The target is a DNA-binding protein from Burkholderia cenocepacia, possibly a single domain of it. Its site is a surface of helices and loops that mixes charged and hydrophobic side chains.

Target sequence: MTNCLVTAPASVAVEPVFKSTDDALRFAFRFSTQQHCSSELASLLRRSGGASERLVGPDGLVQAGMVRAEVDKLPPIQQALLIGRYALAEIPCTCGRTCCSGSVPNPEWAAAITTLTKSTIVEFSGRVTNFRLHQEIIGNALLGIRVTDASLAARYGVHRQTVATHTAKIEGMLVGTRHQSGEFDRAFARIDALLREAGMVGDPTREITSSA

The binder is a 125-residue nanobody, with the starting sequence: QVQLQESGGGLVQPGGSLRLSCAASGFTGSLLAMGWFRQAPGKEREFVAASFNGGETTNYADSVKGRFTISTDNAKNTVYLQMNSLNSGDTAVYYCAAARRGRRDDTSAESWDYWGQGTQVTVSS

Here is the predicted structure of the unmutated complex.
Amino acid sequence: MTNCLVTAPASVAVEPVFKSTDDALRFAFRFSTQQHCSSELASLLRRSGGASERLVGPDGLVQAGMVRAEVDKLPPIQQALLIGRYALAEIPCTCGRTCCSGSVPNPEWAAAITTLTKSTIVEFSGRVTNFRLHQEIIGNALLGIRVTDASLAARYGVHRQTVATHTAKIEGMLVGTRHQSGEFDRAFARIDALLREAGMVGDPTREITSSA
Amino acid sequence: QVQLQESGGGLVQPGGSLRLSCAASGFTGSLLAMGWFRQAPGKEREFVAASFNGGETTNYADSVKGRFTISTDNAKNTVYLQMNSLNSGDTAVYYCAAARRGRRDDTSAESWDYWGQGTQVTVSS
Repeated sequence: MTNCLVTAPASVAVEPVFKSTDDALRFAFRFSTQQHCSSELASLLRRSGGASERLVGPDGLVQAGMVRAEVDKLPPIQQALLIGRYALAEIPCTCGRTCCSGSVPNPEWAAAITTLTKSTIVEFSGRVTNFRLHQEIIGNALLGIRVTDASLAARYGVHRQTVATHTAKIEGMLVGTRHQSGEFDRAFARIDALLREAGMVGDPTREITSSA
Repeated sequence: QVQLQESGGGLVQPGGSLRLSCAASGFTGSLLAMGWFRQAPGKEREFVAASFNGGETTNYADSVKGRFTISTDNAKNTVYLQMNSLNSGDTAVYYCAAARRGRRDDTSAESWDYWGQGTQVTVSS
């Protein structure tokens, strides 16, 4: 029994737990690295997504599980897109070694990126020669990480133009272009509808007032 | 069709502060990036600040670092620019911009998909 202190109204109507679908997804996919109730971890969650203090401890485990259950209803590619955008790419390392940077790759995030890489690489008709370059392009696109085509080209030993054309195609399929939505937009719209139908996300100003 | 609506511009004295807002609507999904550019009379539009992935990462032009802060309200799909210690060099039309895609050159206007109408900021004694 450990209940991080949470103040919540007793519900006459279903109260939304999260201010936005973005906040819900960040909370849910980052909670598994934070199953311990810790004030430092709660502060990180609040800063990264605006989640309320009631979302730590046992209540947070239930809420993270409920969000993940809704995500599980989506096709695997859409699940991987949400994990790739909202999970941490790295998690704390527990090895205790002095040479350790303090973090390791998040296996869940890495698996999602690998799933997306496998599903998109078939669209390149034998032009993609480096699986890891493809993985990095996808990860950067989902997380919004700034890198130049030149730096990726140097790192992977490919032409700058190859990076540019692969990046444009991958982004177009997964996150969209100016004129056309990508698969991420479809995933987000679907999970947004599901979380709102379940009462987990709503407009904070929508209504508690039930007085006549 | 994505629409961006800026507000909060105005006239302010040197050393003063303003807060700009930009609300995005008319889209499905989530915009990866929102940001601000500005254009002074007779000059080219220049990058000011950007927020990526709901605020997870930010970038600032060197001329505004430490004085301007970009922030987001993800529930309202709104980005804010808090402008402090304003000087006459900050006088410009400020434009909100947004993008769906990963950023390869966020300082280039061509990397941004959608634009607002602009809001005037004037710093004068």

Numbering is sequential along each chain and follows no antibody scheme. All structures, and all gains, losses and ties in binding, are computed rather than measured. Each trial changes the template, meaning the best design so far, and is compared with it.

For the binder carrying R103S, predicted association with the target is favored over the starting design. In CDR3, R103 only grazes target I145, R146 and V147, and serine stays marginal. Removing a positive charge near target R146 may relieve repulsion. Binder R104 also gains a salt bridge with target E171, while binder R101 loses its packing on T177. R103S enters the template.

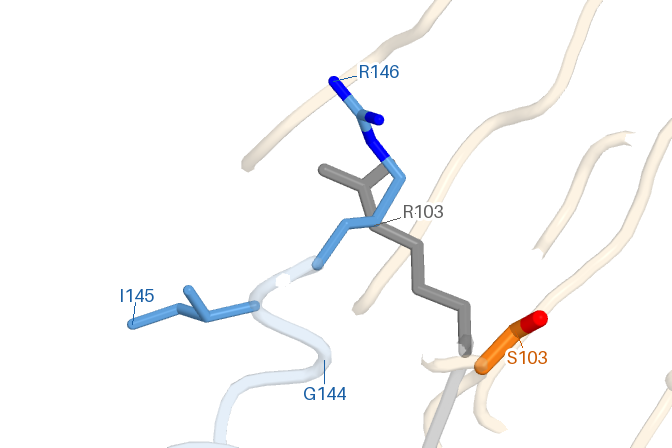
R103S beside target G144, I145 and R146, with the old side chain gray, the new one orange and target residues blue. Throughout, dashed lines are the polar contacts of just the one model drawn; the discussion ignores those that don't recur across predictions.

The CDR2/CDR3 change E56I/S103T greatly weakens predicted binding. Binder E56 forms salt bridges with target R26 and R30, whereas isoleucine hardly reaches either. T103, like serine, stays at the edge of the interface. Giving up the salt bridges with nothing in return is a plausible cause, but the two changes are not separated.

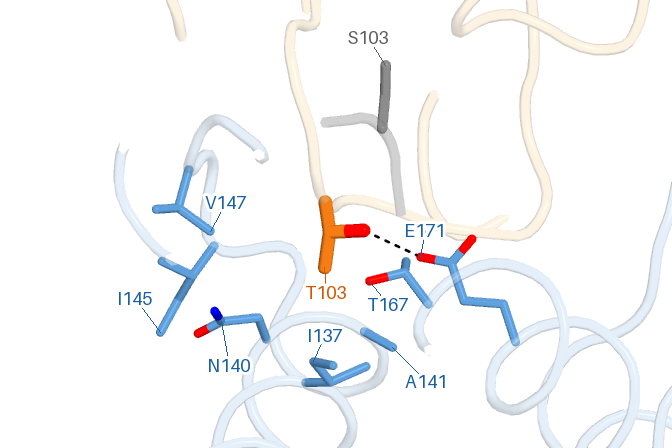
S103T with target I137, N140, A141, I145, V147, T167 and E171.

With Y114L, modelled binding drops sharply. This CDR3 tyrosine hydrogen-bonds to the backbone of target R178, while the shorter, nonpolar leucine makes no stable contact. Binder N59 and A75 also lose their packing on target R146 and K19. New contacts from binder R100 to the T177 backbone and from R104 to D149 apparently do not compensate.

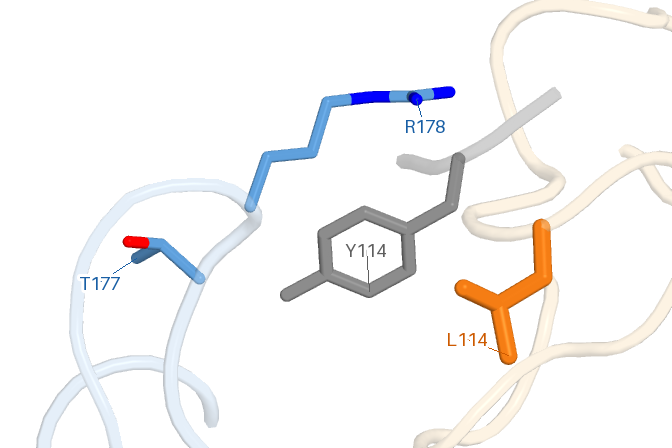
Y114L near target T177 and R178.

For E56Y, computed association is favored over the template. The CDR2 residue trades its salt bridges with target R26 and R30 for packing on L88, L143 and I145 and a hydrogen bond to the A89 backbone. The pose shifts: binder S30 gains contacts with target Y86 and F184, and binder N53 bonds to the L143 backbone, though the R104 bridge to target E171 and some packing are lost. Covering a hydrophobic patch with an aromatic ring seems worth more than the charge pairs. E56Y is carried forward.

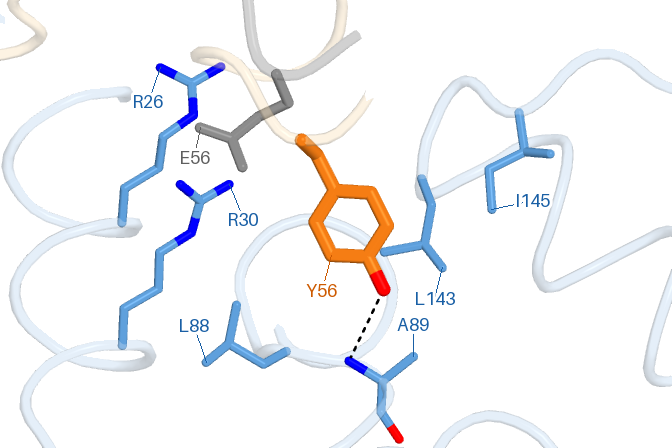
E56Y among target R26, R30, L88, A89, L143 and I145.

The CDR2 change G54R markedly weakens predicted binding. Glycine lies lightly against target R26 and R30. Arginine forms salt bridges with D22 and D23, but also presses on R26, bringing like charges together. The pose shifts and binder S30 loses its packing on target F184. Crowding and repulsion probably outweigh the new bridges.

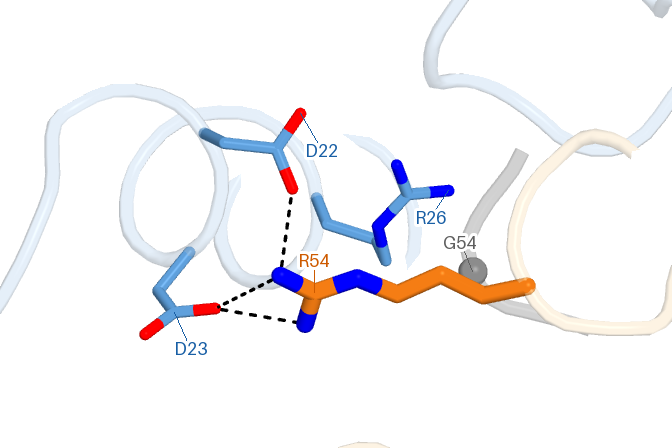
G54R with target D22, D23 and R26.

With Y56D/R101L, modelled binding falls steeply. Aspartate abandons the hydrophobic patch for a salt bridge with target R30. In CDR3, leucine replaces the hydrogen bond and packing of R101 at target T177 with packing on R85, V175 and F184. The pose shifts, and binder S30, F52 and N53 lose contacts with target Y86, G144 and L143, respectively. Either change could be responsible.

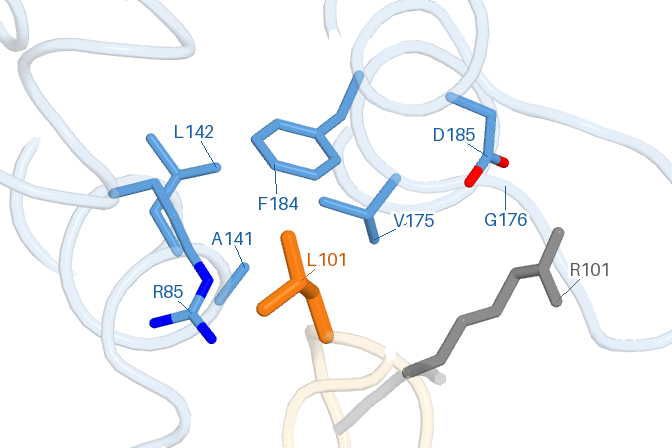
R101L among target R85, A141, L142, V175, G176, F184 and D185.

For S30I, predicted association is strongly disfavored relative to the template. In CDR1, serine hydrogen-bonds to target D22 and Y86 while packing on F184 and F188. Isoleucine keeps the packing but cannot make those bonds, and binder R101 slips from target T177 toward V175. Despite its aromatic neighbors, this position appears to need a small polar group.

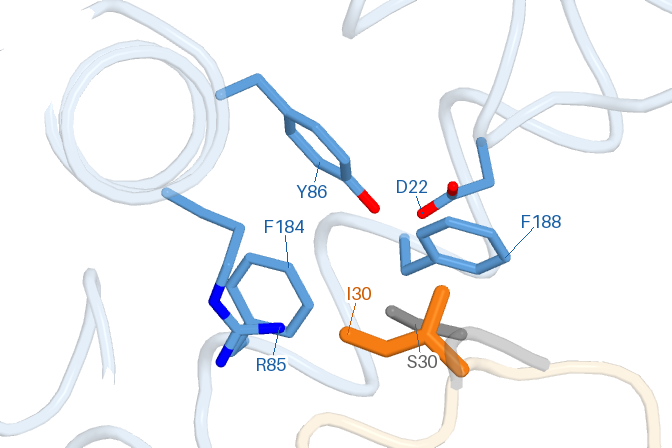
S30I with target D22, R85, Y86, F184 and F188.

The CDR3 change R101Y/R104Q greatly weakens computed binding. Y101 packs on target T177 and R178 but lacks arginine's hydrogen bond to the T177 backbone. Q104 keeps the main-chain bond to target R146. The lost bond may matter, as may removing two positive charges from a loop near target D149 and D185, but neither change can be singled out.

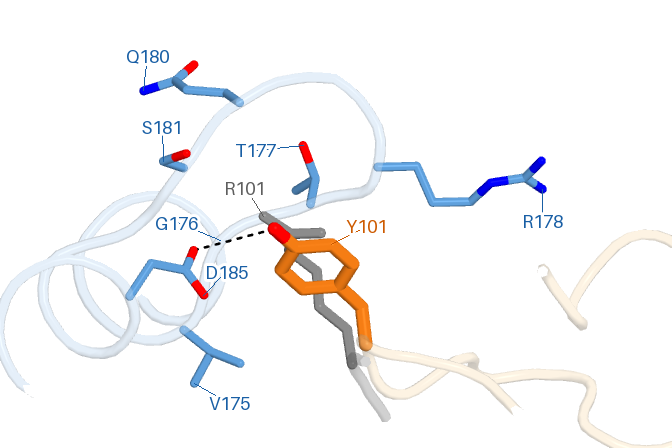
R101Y with target V175, G176, T177, R178, Q180, S181 and D185.

With N53L, modelled binding drops sharply, and no reliable pose emerges. This CDR2 asparagine is a hub: its main chain bonds to target R26 and R30, while its side chain bonds to R26 and the backbones of R85 and L143. Leucine is similar in size but has no amide, so it presumably cannot sustain this network.

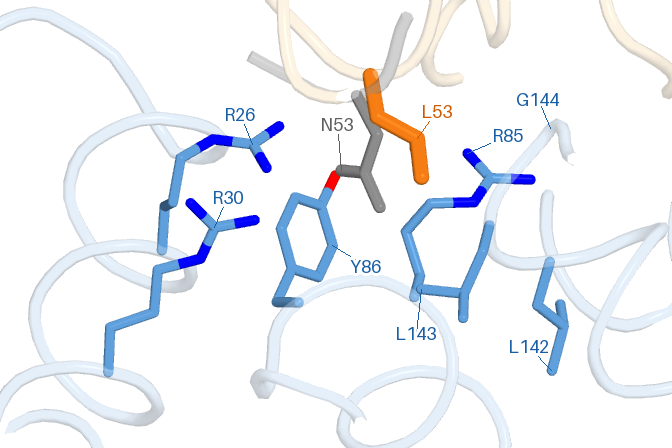
N53L with target R26, R30, R85, Y86, L142, L143 and G144.

For G54I, predicted association is heavily disfavored relative to the template. Isoleucine packs on target R26, which glycine only brushes, and neighboring binder N53 loses its main-chain bond to that arginine. Since charged and nonpolar replacements both fare poorly, the likely problem is bulk, or loss of a backbone shape that glycine permits.

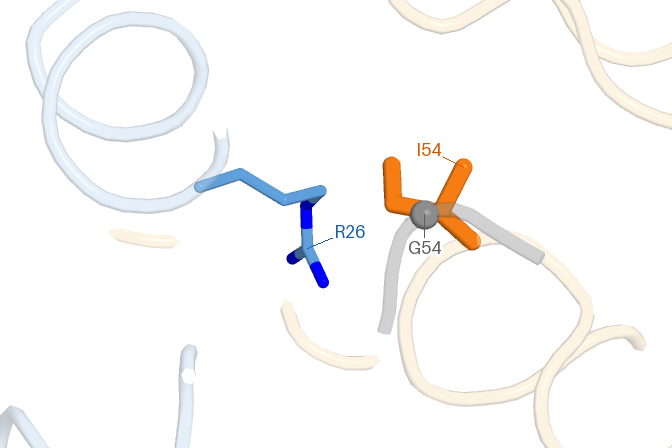
G54I against target R26.

The CDR1/CDR3 change F27I/R101K strengthens predicted binding. F27 packs on target S20, whereas I27 makes a main-chain hydrogen bond to R196, perhaps because the smaller side chain lets the loop settle differently. K101 still packs on target T177, moves its hydrogen bond from the T177 backbone to that of V175, and adds packing on G176 and a salt bridge with D185. This trial alone cannot divide the credit. Both changes join the template.

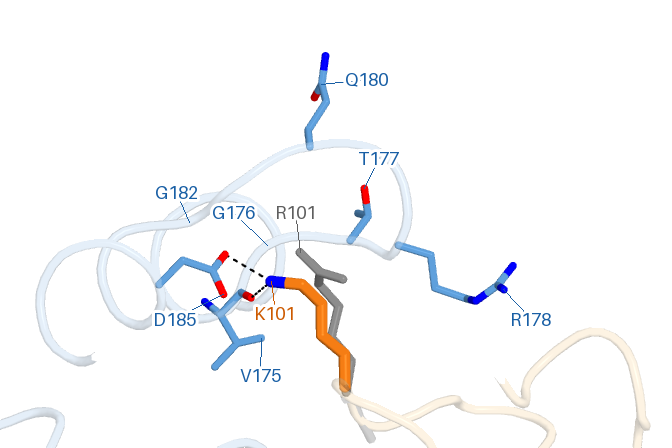
R101K with target V175, G176, T177, R178, Q180, G182 and D185.

With the reversion Y56E, modelled binding drops. Glutamate regains a salt bridge with target R30 but leaves L88, L143 and I145. Binder N53 loses its contacts with L143, and binder T57 its bond to the G144 backbone. The ring thus seems to help seat neighboring CDR2 residues as well.

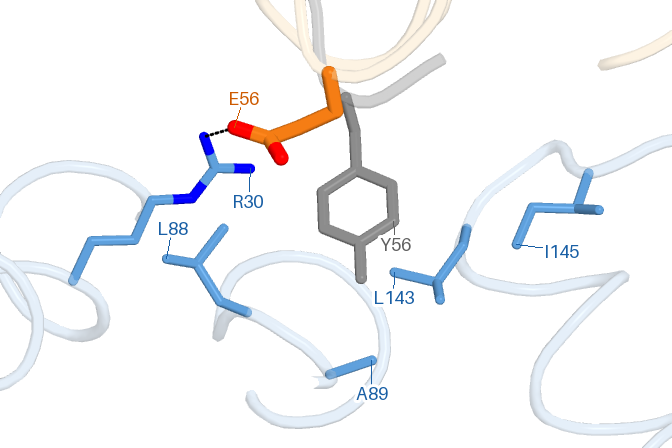
Y56E with target R30, L88, A89, L143 and I145.

For K101H/S111E, computed association is on par with the template, which stays unchanged. Histidine keeps the packing on target G176 and T177, and hydrogen-bonds to D185 and the T177 backbone, apparently standing in for lysine's polar contacts. Position 111, also in CDR3, only skims target R178 with either side chain.

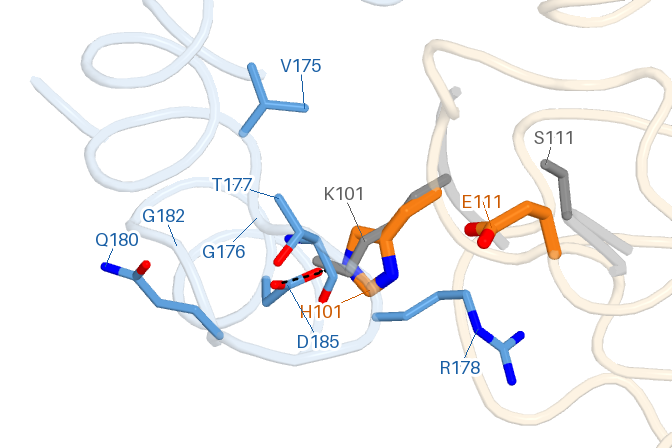
K101H and S111E with target V175, G176, T177, R178, Q180, G182 and D185.

The CDR3 reversion K101R leaves predicted binding about as it is, and lysine is retained. Arginine makes the same bond to the target V175 backbone and the same salt bridge with D185, although binder N53 loses its main-chain bond to R26. Since the two basic residues are interchangeable here, the earlier gain from F27I/R101K probably owes more to F27I.

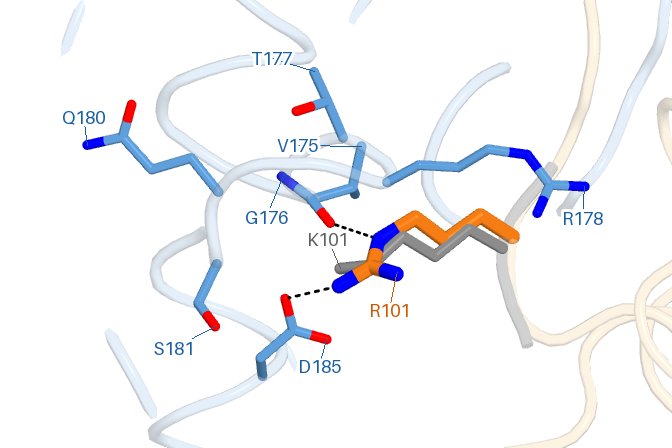
K101R with target V175, G176, T177, R178, Q180, S181 and D185.

With S30L, modelled binding falls steeply. Leucine packs on target F184 and F188 but forfeits serine's hydrogen bond to D22. The main-chain bonds from binder L31 to D22 and from N53 to R30 also disappear. As with isoleucine, a larger nonpolar side chain seems a poor exchange for the hydroxyl.

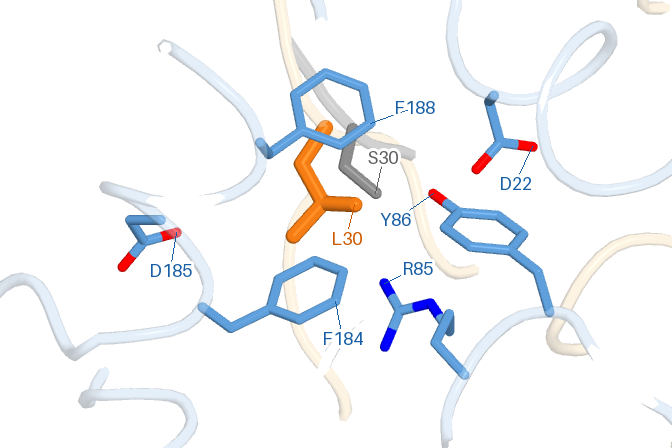
S30L with target D22, R85, Y86, F184, D185 and F188.

The best design carries F27I/E56Y/R101K/R103S. It is predicted to bind far better than the starting design, and its interface is modelled with confidence.

Final sequence: QVQLQESGGGLVQPGGSLRLSCAASGITGSLLAMGWFRQAPGKEREFVAASFNGGYTTNYADSVKGRFTISTDNAKNTVYLQMNSLNSGDTAVYYCAAARKGSRDDTSAESWDYWGQGTQVTVSS

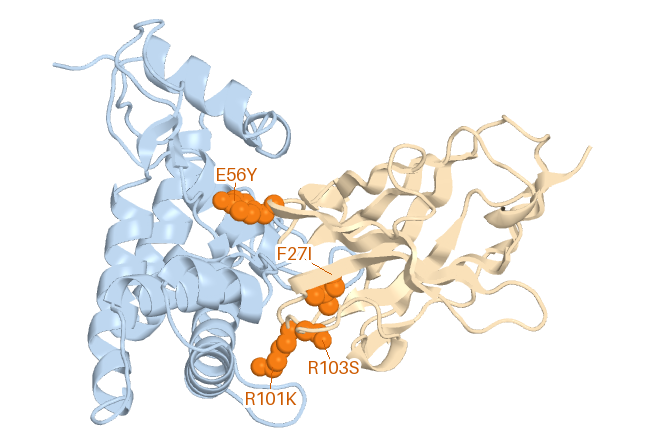
The whole final complex, with the target pale blue, the binder pale orange and side chains that differ from the start as orange spheres.

Against this target, the predictions favor a closely fitted CDR2: asparagine at binder position 53 to bond with target R26 and the R85 and L143 backbones, glycine at 54, and tyrosine at 56 to cover target L88, L143 and I145. In CDR1, they favor serine at 30, facing target D22, and probably isoleucine at 27. In CDR3, position 101 accepts lysine, arginine or apparently histidine, each pairing with target D185 and the nearby backbone. Serine is preferred to arginine at 103, and tyrosine to leucine at 114. Binder R104, D106 and D113 form salt bridges with target D149, R146 and R178 in the final model, though none is varied alone. The predictions disfavor bulk at 54, nonpolar replacements at 30 and 53, and trading the ring at 56 for a salt bridge.